Student: One residue on this target stands out: an aspartate on a strand, which three binder side chains, a histidine, a tyrosine and an arginine, all reach in the starting model. The target is a YbjN domain-containing protein from Eubacteriales, perhaps just one domain of it, and the binder is a nanobody.
Target sequence: MDFEKRKFEVMDSLRDADLLESFDILEDDHQALLLRTYQKIDETQAHCIISIIMSSDSAYSLIYYVFAKLADFSKQSTIIEFLNKLNNDSILMKYYIDEQNHIVGAINYIGIDTNFNSSEFINLMEIGFSEIIDAYNKIKNLI
Starting nanobody sequence: QVQLQESGGGLVQPGGSLRLSCAASGTGASLDHAGWYRQAPGKERELVASIYPFDETYYAESVEGRFTISRDNVKNTLYLQMNSLKPEDTAMYYCRDGDSNSWGQGTQVTVSS

Computed backbone of the complex, before any changes:
Amino acid sequence: MDFEKRKFEVMDSLRDADLLESFDILEDDHQALLLRTYQKIDETQAHCIISIIMSSDSAYSLIYYVFAKLADFSKQSTIIEFLNKLNNDSILMKYYIDEQNHIVGAINYIGIDTNFNSSEFINLMEIGFSEIIDAYNKIKNLI
Amino acid sequence: QVQLQESGGGLVQPGGSLRLSCAASGTGASLDHAGWYRQAPGKERELVASIYPFDETYYAESVEGRFTISRDNVKNTLYLQMNSLKPEDTAMYYCRDGDSNSWGQGTQVTVSS
């Protein structure tokens, strides 16, 4: 009941922001919601994958950004040092290299029942994307 | 405008293989965000596989391990390699470009003995 309500409210908030049609609905069942879209970073050729991940057995809803890939492994230490600097400066985002060598940012939103606010959640996604644009512009010459 | 043309469908026996192709043309045709969908008679169109930048992919549970999505950026063509085909894979298969929200006309895949 509560999870189905959270899913509906997230999709409704995306619709109200004119964003829902840009998202693929990859999973939508009683246990999970996985929404994914792709956005270009401003007027560059750079890309960002944005995923919204929700689960019925978790109080966390995740916004996950993939904005680069570590293709040249010799640059790993330099990239890790840079991500540490981004993490020191960020209030909102966790930056890391994932198991597929993607350079990613993640936001965890905690809320269920009356504490879940879908408008705040979607606002965090949009604010997070603005931070990703800045992060990409700082890292693009290292990758 | 992006134009999409599917090919490669046909009749195949259970356990067989087919490779679908989707040629994209027109201004802005990049297939950075693209996918394959299918629709069986009397059913809703469903996602089969999608591909994103950084070679991120997603597969419906019903086809994972059997189907492979890929693209050739030089030929501007999206592919779906379908192995171990089953009768329940019988459907019209459609290619979609996510950036332009364009669809092809579809190619029929029929799996029967």
How do the two meet?

Tutor: Keep in mind that the structures and the binding verdicts alike are computed, and nothing here has been measured. Residue numbers simply count along each chain, not by an antibody scheme. Your aspartate is the target's Asp24. The binder's His33 (CDR1) and Tyr52 (CDR2) hydrogen-bond to it, and Arg96 (CDR3) forms a salt bridge with it. CDR2 supplies most of the remaining contact: Pro53 and Phe54 cover a greasy patch around the target's Ile49, while Tyr58 sits at Leu26, Glu27 and Leu34.

Student: Start with Phe54 in CDR2. What's the verdict on p.Phe54Ile?

Tutor: Unfavourable, with weaker binding predicted, so the starting design stays the best so far. Phe54 packs against the target's His47, Ile49, Val66, Phe67, Ala68 and His102, and its backbone hydrogen-bonds to His102. With Ile54 the model no longer settles on a reliable placement, so no new contacts can be read. Isoleucine is hydrophobic too, so greasiness alone probably isn't enough here; side-chain shape may matter as well.

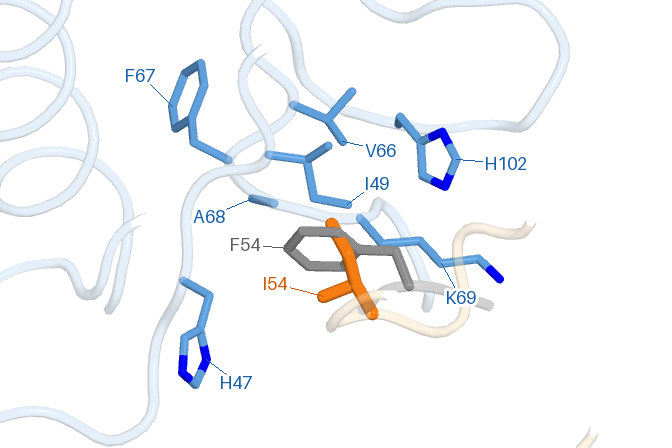
Close-up of p.Phe54Ile, old side chain gray and new one orange, with target residues including His47, Val66, Phe67 and His102 in blue. The close-ups each come from a single predicted structure, whose polar contacts are dashed; the text goes by what most predictions agree on, which may be fewer bonds.

Student: Where does the p.Phe54Tyr variant land relative to the best design so far?

Tutor: On par, by prediction, so it isn't carried forward. Tyr54 keeps the ring against His47, Val66, Phe67, Ala68 and His102, along with the backbone hydrogen bond to His102. It loses the contact with Ile49, and its side chain gains hydrogen bonds to the backbone of His47 and Phe67. Plausibly, the new polar contacts do no more than offset the cost of placing a hydroxyl in a mostly greasy spot.

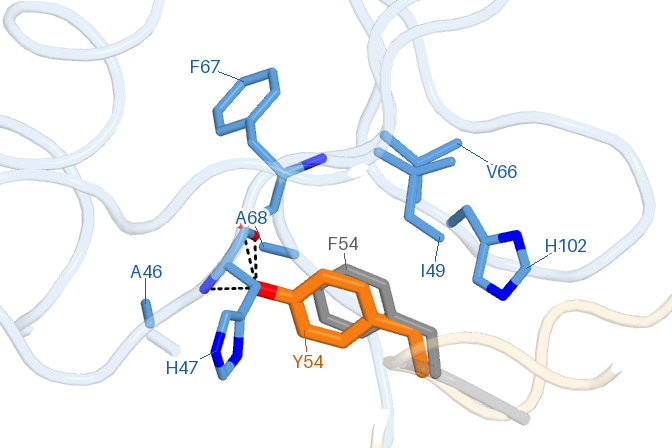
Close-up of p.Phe54Tyr, with target residues including His47, Val66, Phe67 and His102.

Student: Now Tyr52, also in CDR2. Does p.Tyr52Leu bring about stronger binding than the best design so far?

Tutor: No, binding is predicted to weaken, and by a large margin, so Tyr52 stays. It hydrogen-bonds to the target's Asp24 and packs on Arg36 and Ile49. For Leu52 the model offers no dependable pose. Leucine has neither a ring nor a polar group, and the loss of the broad aromatic surface is a likely part of the problem.

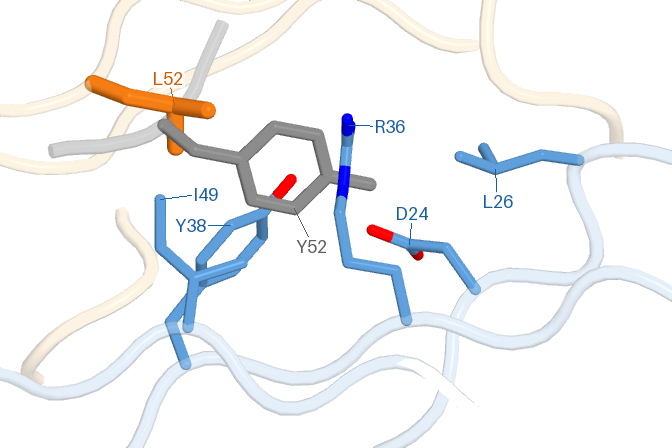
Close-up of p.Tyr52Leu, with target residues Asp24, Leu26, Arg36, Tyr38 and Ile49.

Student: Is binding to the target enhanced by the p.Ala29Ser variant, in CDR1?

Tutor: No, it is predicted to be essentially unaltered, and Ala29 is kept. Neither the alanine nor the serine makes a steady contact with the target. The only difference in the model is at a distance, where Phe54 no longer packs on His102. A small substitution away from the interface would be expected to matter little.

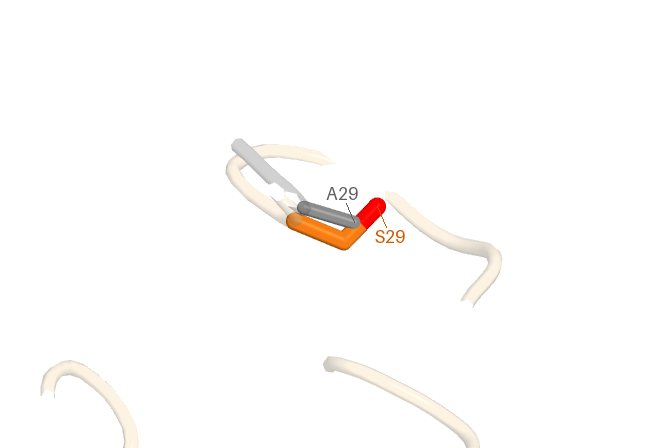
Close-up of p.Ala29Ser, with no target residue close enough to be drawn.

Student: Predict the outcome of p.Tyr58Glu, at the far end of CDR2, on complex formation with the target.

Tutor: Complex formation is predicted to be strongly disfavoured, so the substitution is dropped. Tyr58 packs on the target's Leu26, Glu27 and Leu34, and its side chain hydrogen-bonds to the backbone of Leu26. Once Glu58 replaces it, the modelled arrangement becomes unreliable. The likely trouble is a negative charge placed beside leucines and another acid, Glu27.

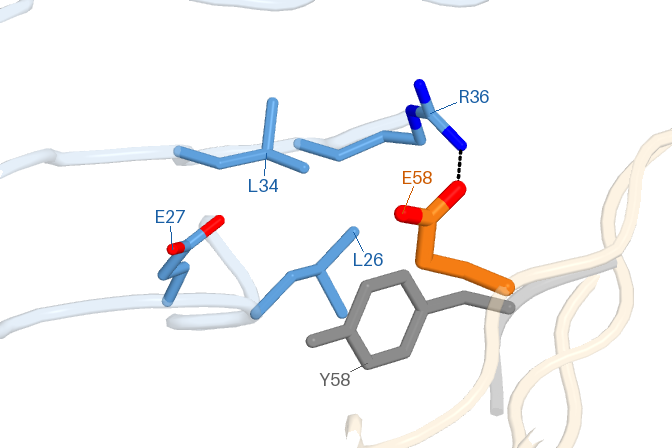
Close-up of p.Tyr58Glu, with target residues Leu26, Glu27, Leu34 and Arg36.

Student: Explain whether the p.Asp99Ser variant, in CDR3, gains or loses affinity compared with the best design so far.

Tutor: Neither; affinity is predicted to be conserved, and the best design so far is unchanged. Asp99 packs on the target's Tyr38, whereas Ser99 only grazes it. Tyr58 also loses its packing on Glu27 and Leu34 in this model, so the contacts alone don't explain why the prediction holds level. Asp99's own contribution looks modest in this design.

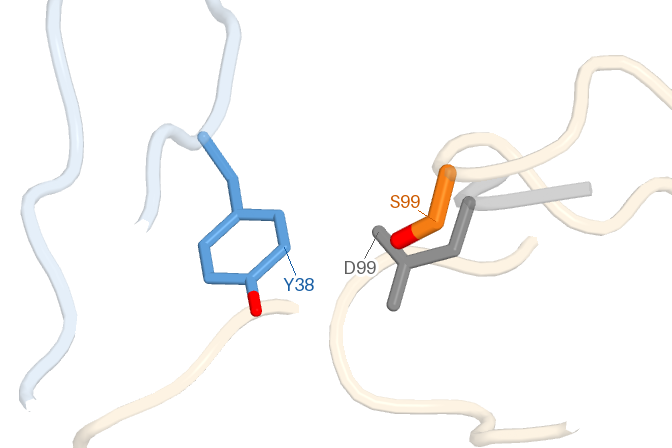
Close-up of p.Asp99Ser, with target residue Tyr38.

Student: Back to Tyr58. What's the verdict on p.Tyr58Val?

Tutor: Unfavourable, with weaker binding predicted, so Tyr58 remains. Val58 still packs on Leu26 but loses Glu27, Leu34 and the hydrogen bond to Leu26's backbone. Valine is hydrophobic but small, and it has no hydroxyl, so it probably can't replace both halves of what tyrosine does.

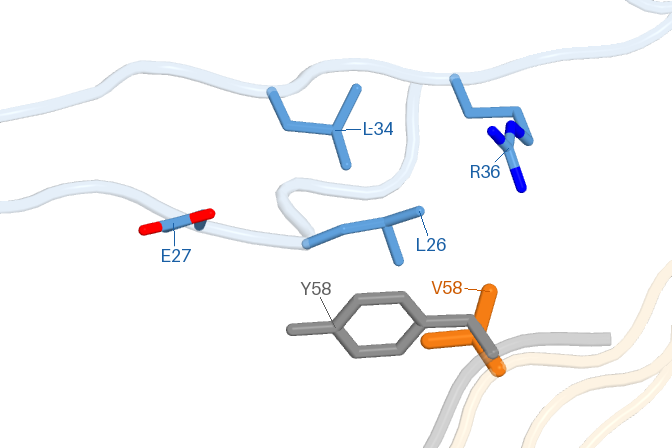
Close-up of p.Tyr58Val, with target residues Leu26, Glu27, Leu34 and Arg36.

Student: Where does the p.Phe54Leu variant land relative to the best design so far?

Tutor: Above it, by prediction, so Leu54 is carried forward. Leu54 packs on fewer target residues than Phe54 did: Val66, Phe67 and Ala68, with the backbone hydrogen bond to His102 intact. Elsewhere, Tyr52 now packs on Tyr38 and Thr57's backbone hydrogen-bonds to Arg36, while Asp99 lets go of Tyr38. A flexible, greasy side chain suits this patch, but the contacts don't show why leucine should do better than isoleucine.

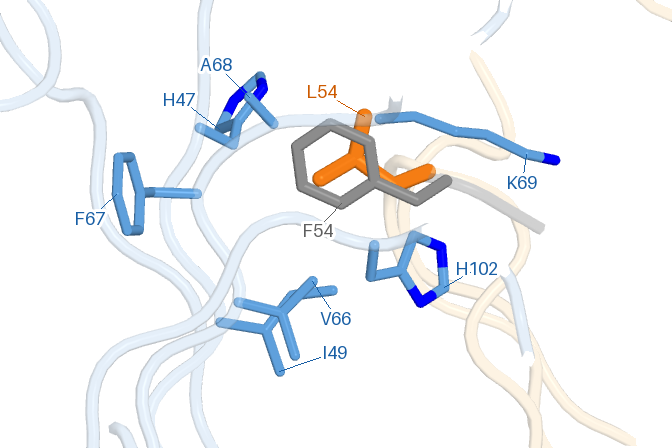
Close-up of p.Phe54Leu, with target residues including Val66, Phe67, Ala68 and His102.

Student: With Leu54 in place, does p.Tyr58Pro bring about stronger binding than the best design so far?

Tutor: No, binding is predicted to weaken greatly, and Tyr58 stays. In this background Tyr58 also hydrogen-bonds to Glu27, on top of its earlier contacts. Pro58 leaves the model without a trustworthy pose. Proline lacks the ring and the hydroxyl, and its rigidity may also disturb the loop.

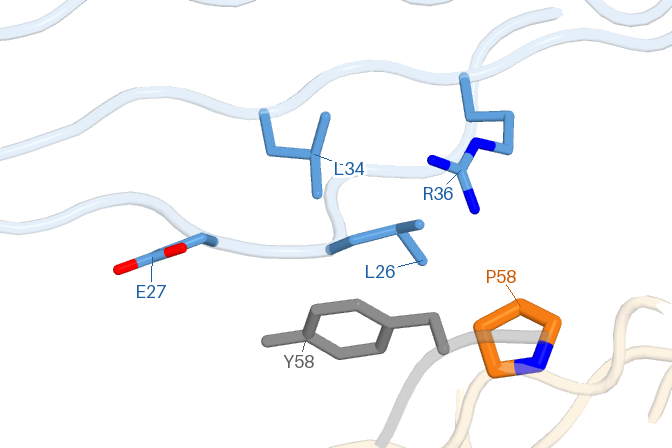
Close-up of p.Tyr58Pro, with target residues Leu26, Glu27, Leu34 and Arg36.

Student: Is binding to the target enhanced by the p.Tyr52Trp variant?

Tutor: Yes, it is predicted to be enhanced, and Trp52 joins Leu54 in the best design so far. Tyr52 hydrogen-bonds to Asp24 and packs on Arg36, Tyr38 and Ile49. Trp52 gives up that hydrogen bond but packs on Asp24, Leu26, Arg36, Thr37, Tyr38 and Ile49. The framework residue Leu47 also reaches Leu26, though Thr57 loses its backbone bond to Arg36. The larger aromatic surface probably outweighs the lost polar contact.

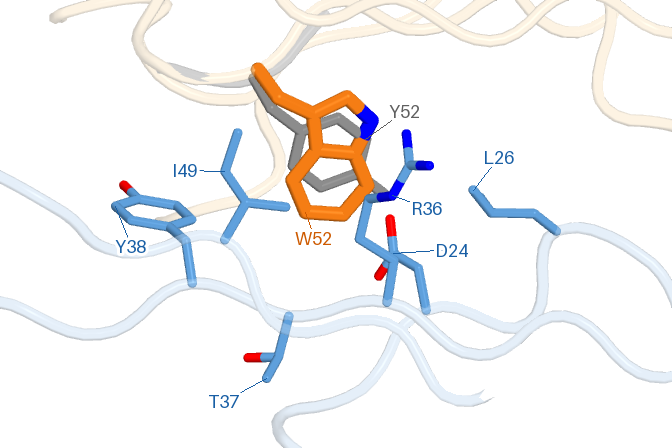
Close-up of p.Tyr52Trp, with target residues Asp24, Leu26, Arg36, Thr37, Tyr38 and Ile49.

Student: Predict the outcome of p.Tyr58Ile on complex formation with the target.

Tutor: Complex formation is predicted to be strongly disfavoured, so Tyr58 is retained. Ile58 packs on Leu26 and Arg36, but the contacts with Glu27 and Leu34 vanish, as do both of tyrosine's hydrogen bonds. Leu47 also comes away from Leu26. As with valine, a greasy side chain without a ring or hydroxyl seems a poor substitute.

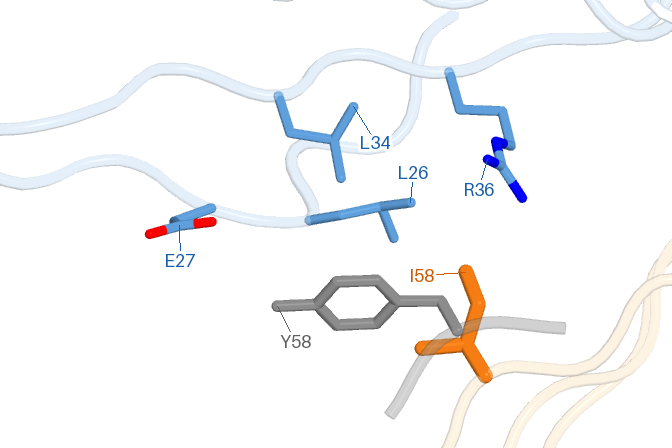
Close-up of p.Tyr58Ile, with target residues Leu26, Glu27, Leu34 and Arg36.

Student: Explain whether the p.Glu56Tyr variant, in the middle of CDR2, gains or loses affinity compared with the best design so far.

Tutor: It is predicted to gain affinity, so Tyr56 is carried forward with Trp52 and Leu54. Glu56 forms a salt bridge with the target's Arg36, hydrogen-bonds to His102 and packs on Ile49. Tyr56 trades those polar links for packing on Arg36, Ile49, Val66 and His102, and His33 now packs on Asp24. An aromatic ring likely suits this mixed surface, since it can lie against greasy and basic neighbours alike.

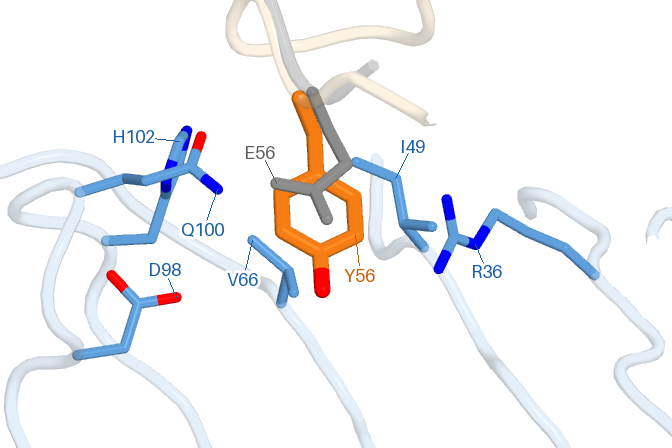
Close-up of p.Glu56Tyr, with target residues including Arg36, Ile49, Val66 and His102.

Student: If a ring helps there, what's the verdict on p.Tyr56Trp?

Tutor: Unfavourable, with far weaker binding predicted, so Tyr56 stays. Its packing on Arg36, Ile49, Val66 and His102 can't be compared with anything, because the model finds no convincing placement for Trp56. Tryptophan's extra bulk may be more than this spot can take.

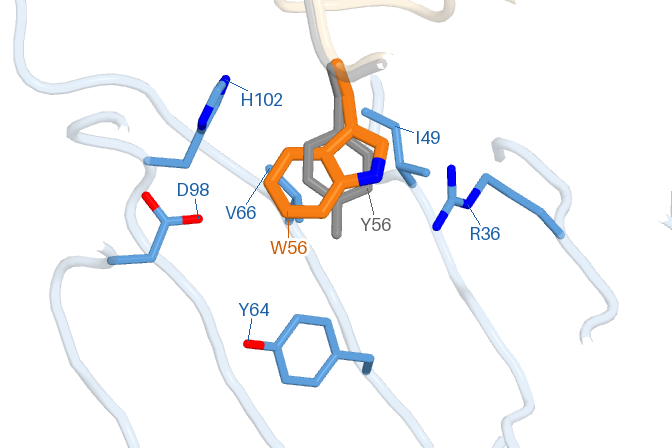
Close-up of p.Tyr56Trp, with target residues including Arg36, Ile49, Val66 and His102.

Student: Where does the p.Tyr58Ser variant land relative to the best design so far?

Tutor: Below it, by prediction, so Tyr58 holds its place. Tyr58 packs on Leu26, Glu27 and Leu34 and hydrogen-bonds to Glu27. Ser58 swaps all that for one hydrogen bond to Arg36. Thr57 gains hydrogen bonds to Gln100, but Tyr56 loses its packing on Arg36. A hydroxyl without the ring appears not to be enough.

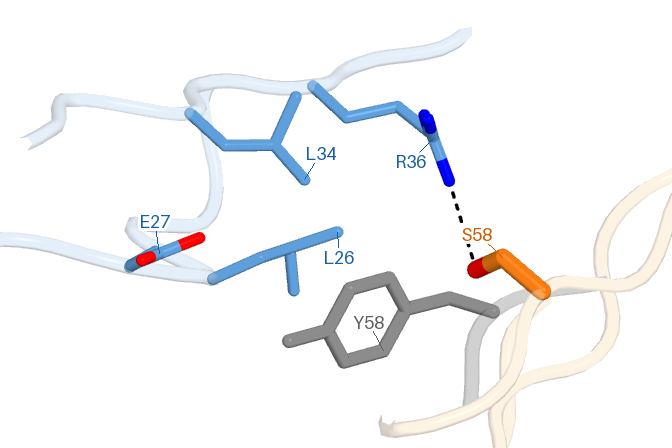
Close-up of p.Tyr58Ser, with target residues Leu26, Glu27, Leu34 and Arg36.

Student: And Arg96, in CDR3: does p.Arg96Ser bring about stronger binding than the best design so far?

Tutor: No, binding is predicted to weaken sharply, and Arg96 is kept. Its salt bridge with Asp24 disappears, Ser96 makes no steady contact with the target, and His33 stops packing on Asp24. Serine carries no charge, so Asp24 loses its opposite partner, which is the likely reason.

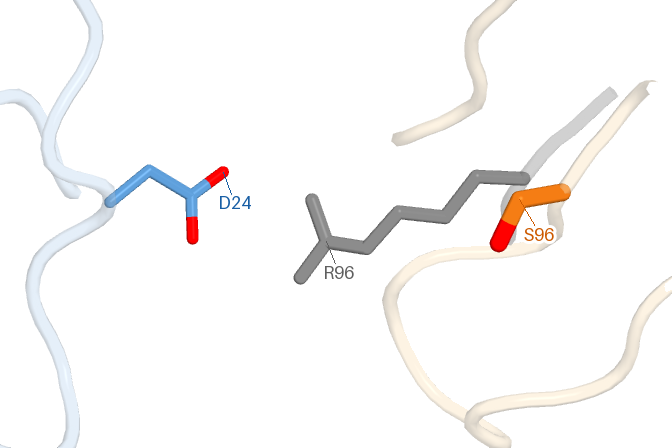
Close-up of p.Arg96Ser, with target residue Asp24.

Student: So which design comes out on top?

Tutor: The one carrying p.Phe54Leu, p.Tyr52Trp and p.Glu56Tyr together, predicted to bind far more strongly than the start.
Final nanobody sequence: QVQLQESGGGLVQPGGSLRLSCAASGTGASLDHAGWYRQAPGKERELVASIWPLDYTYYAESVEGRFTISRDNVKNTLYLQMNSLKPEDTAMYYCRDGDSNSWGQGTQVTVSS

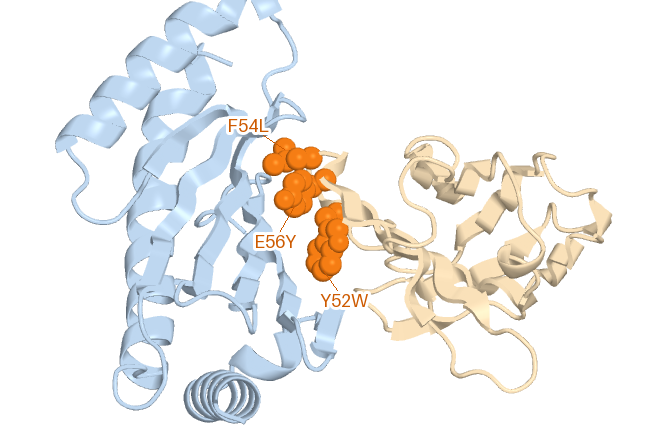
The whole final complex, target pale blue and binder pale orange, with the side chains that differ from the start as orange spheres.

Student: What does this target want from a binder, then?

Tutor: The predictions favor a CDR2 rich in aromatic and greasy side chains, anchored by a positive charge in CDR3. At 52, they favor a broad aromatic: tryptophan over tyrosine, with leucine far behind. At 54, leucine ranks first, phenylalanine and tyrosine are level, and isoleucine is worse, so avoid assuming that any greasy residue will do. At 56, tyrosine beats glutamate, but tryptophan is strongly disfavoured. At 58, keep tyrosine: glutamate, proline, valine, isoleucine and serine all fare worse, which suggests that ring and hydroxyl are needed together. At 96, keep arginine facing Asp24; an uncharged serine costs a great deal. His33 and Pro53 also touch the target in the final model, but they were never varied, so their importance is untested. Positions 29 and 99 tolerated serine in the starting design, though Asp99 hydrogen-bonds to Tyr38 in the final model and might matter more there.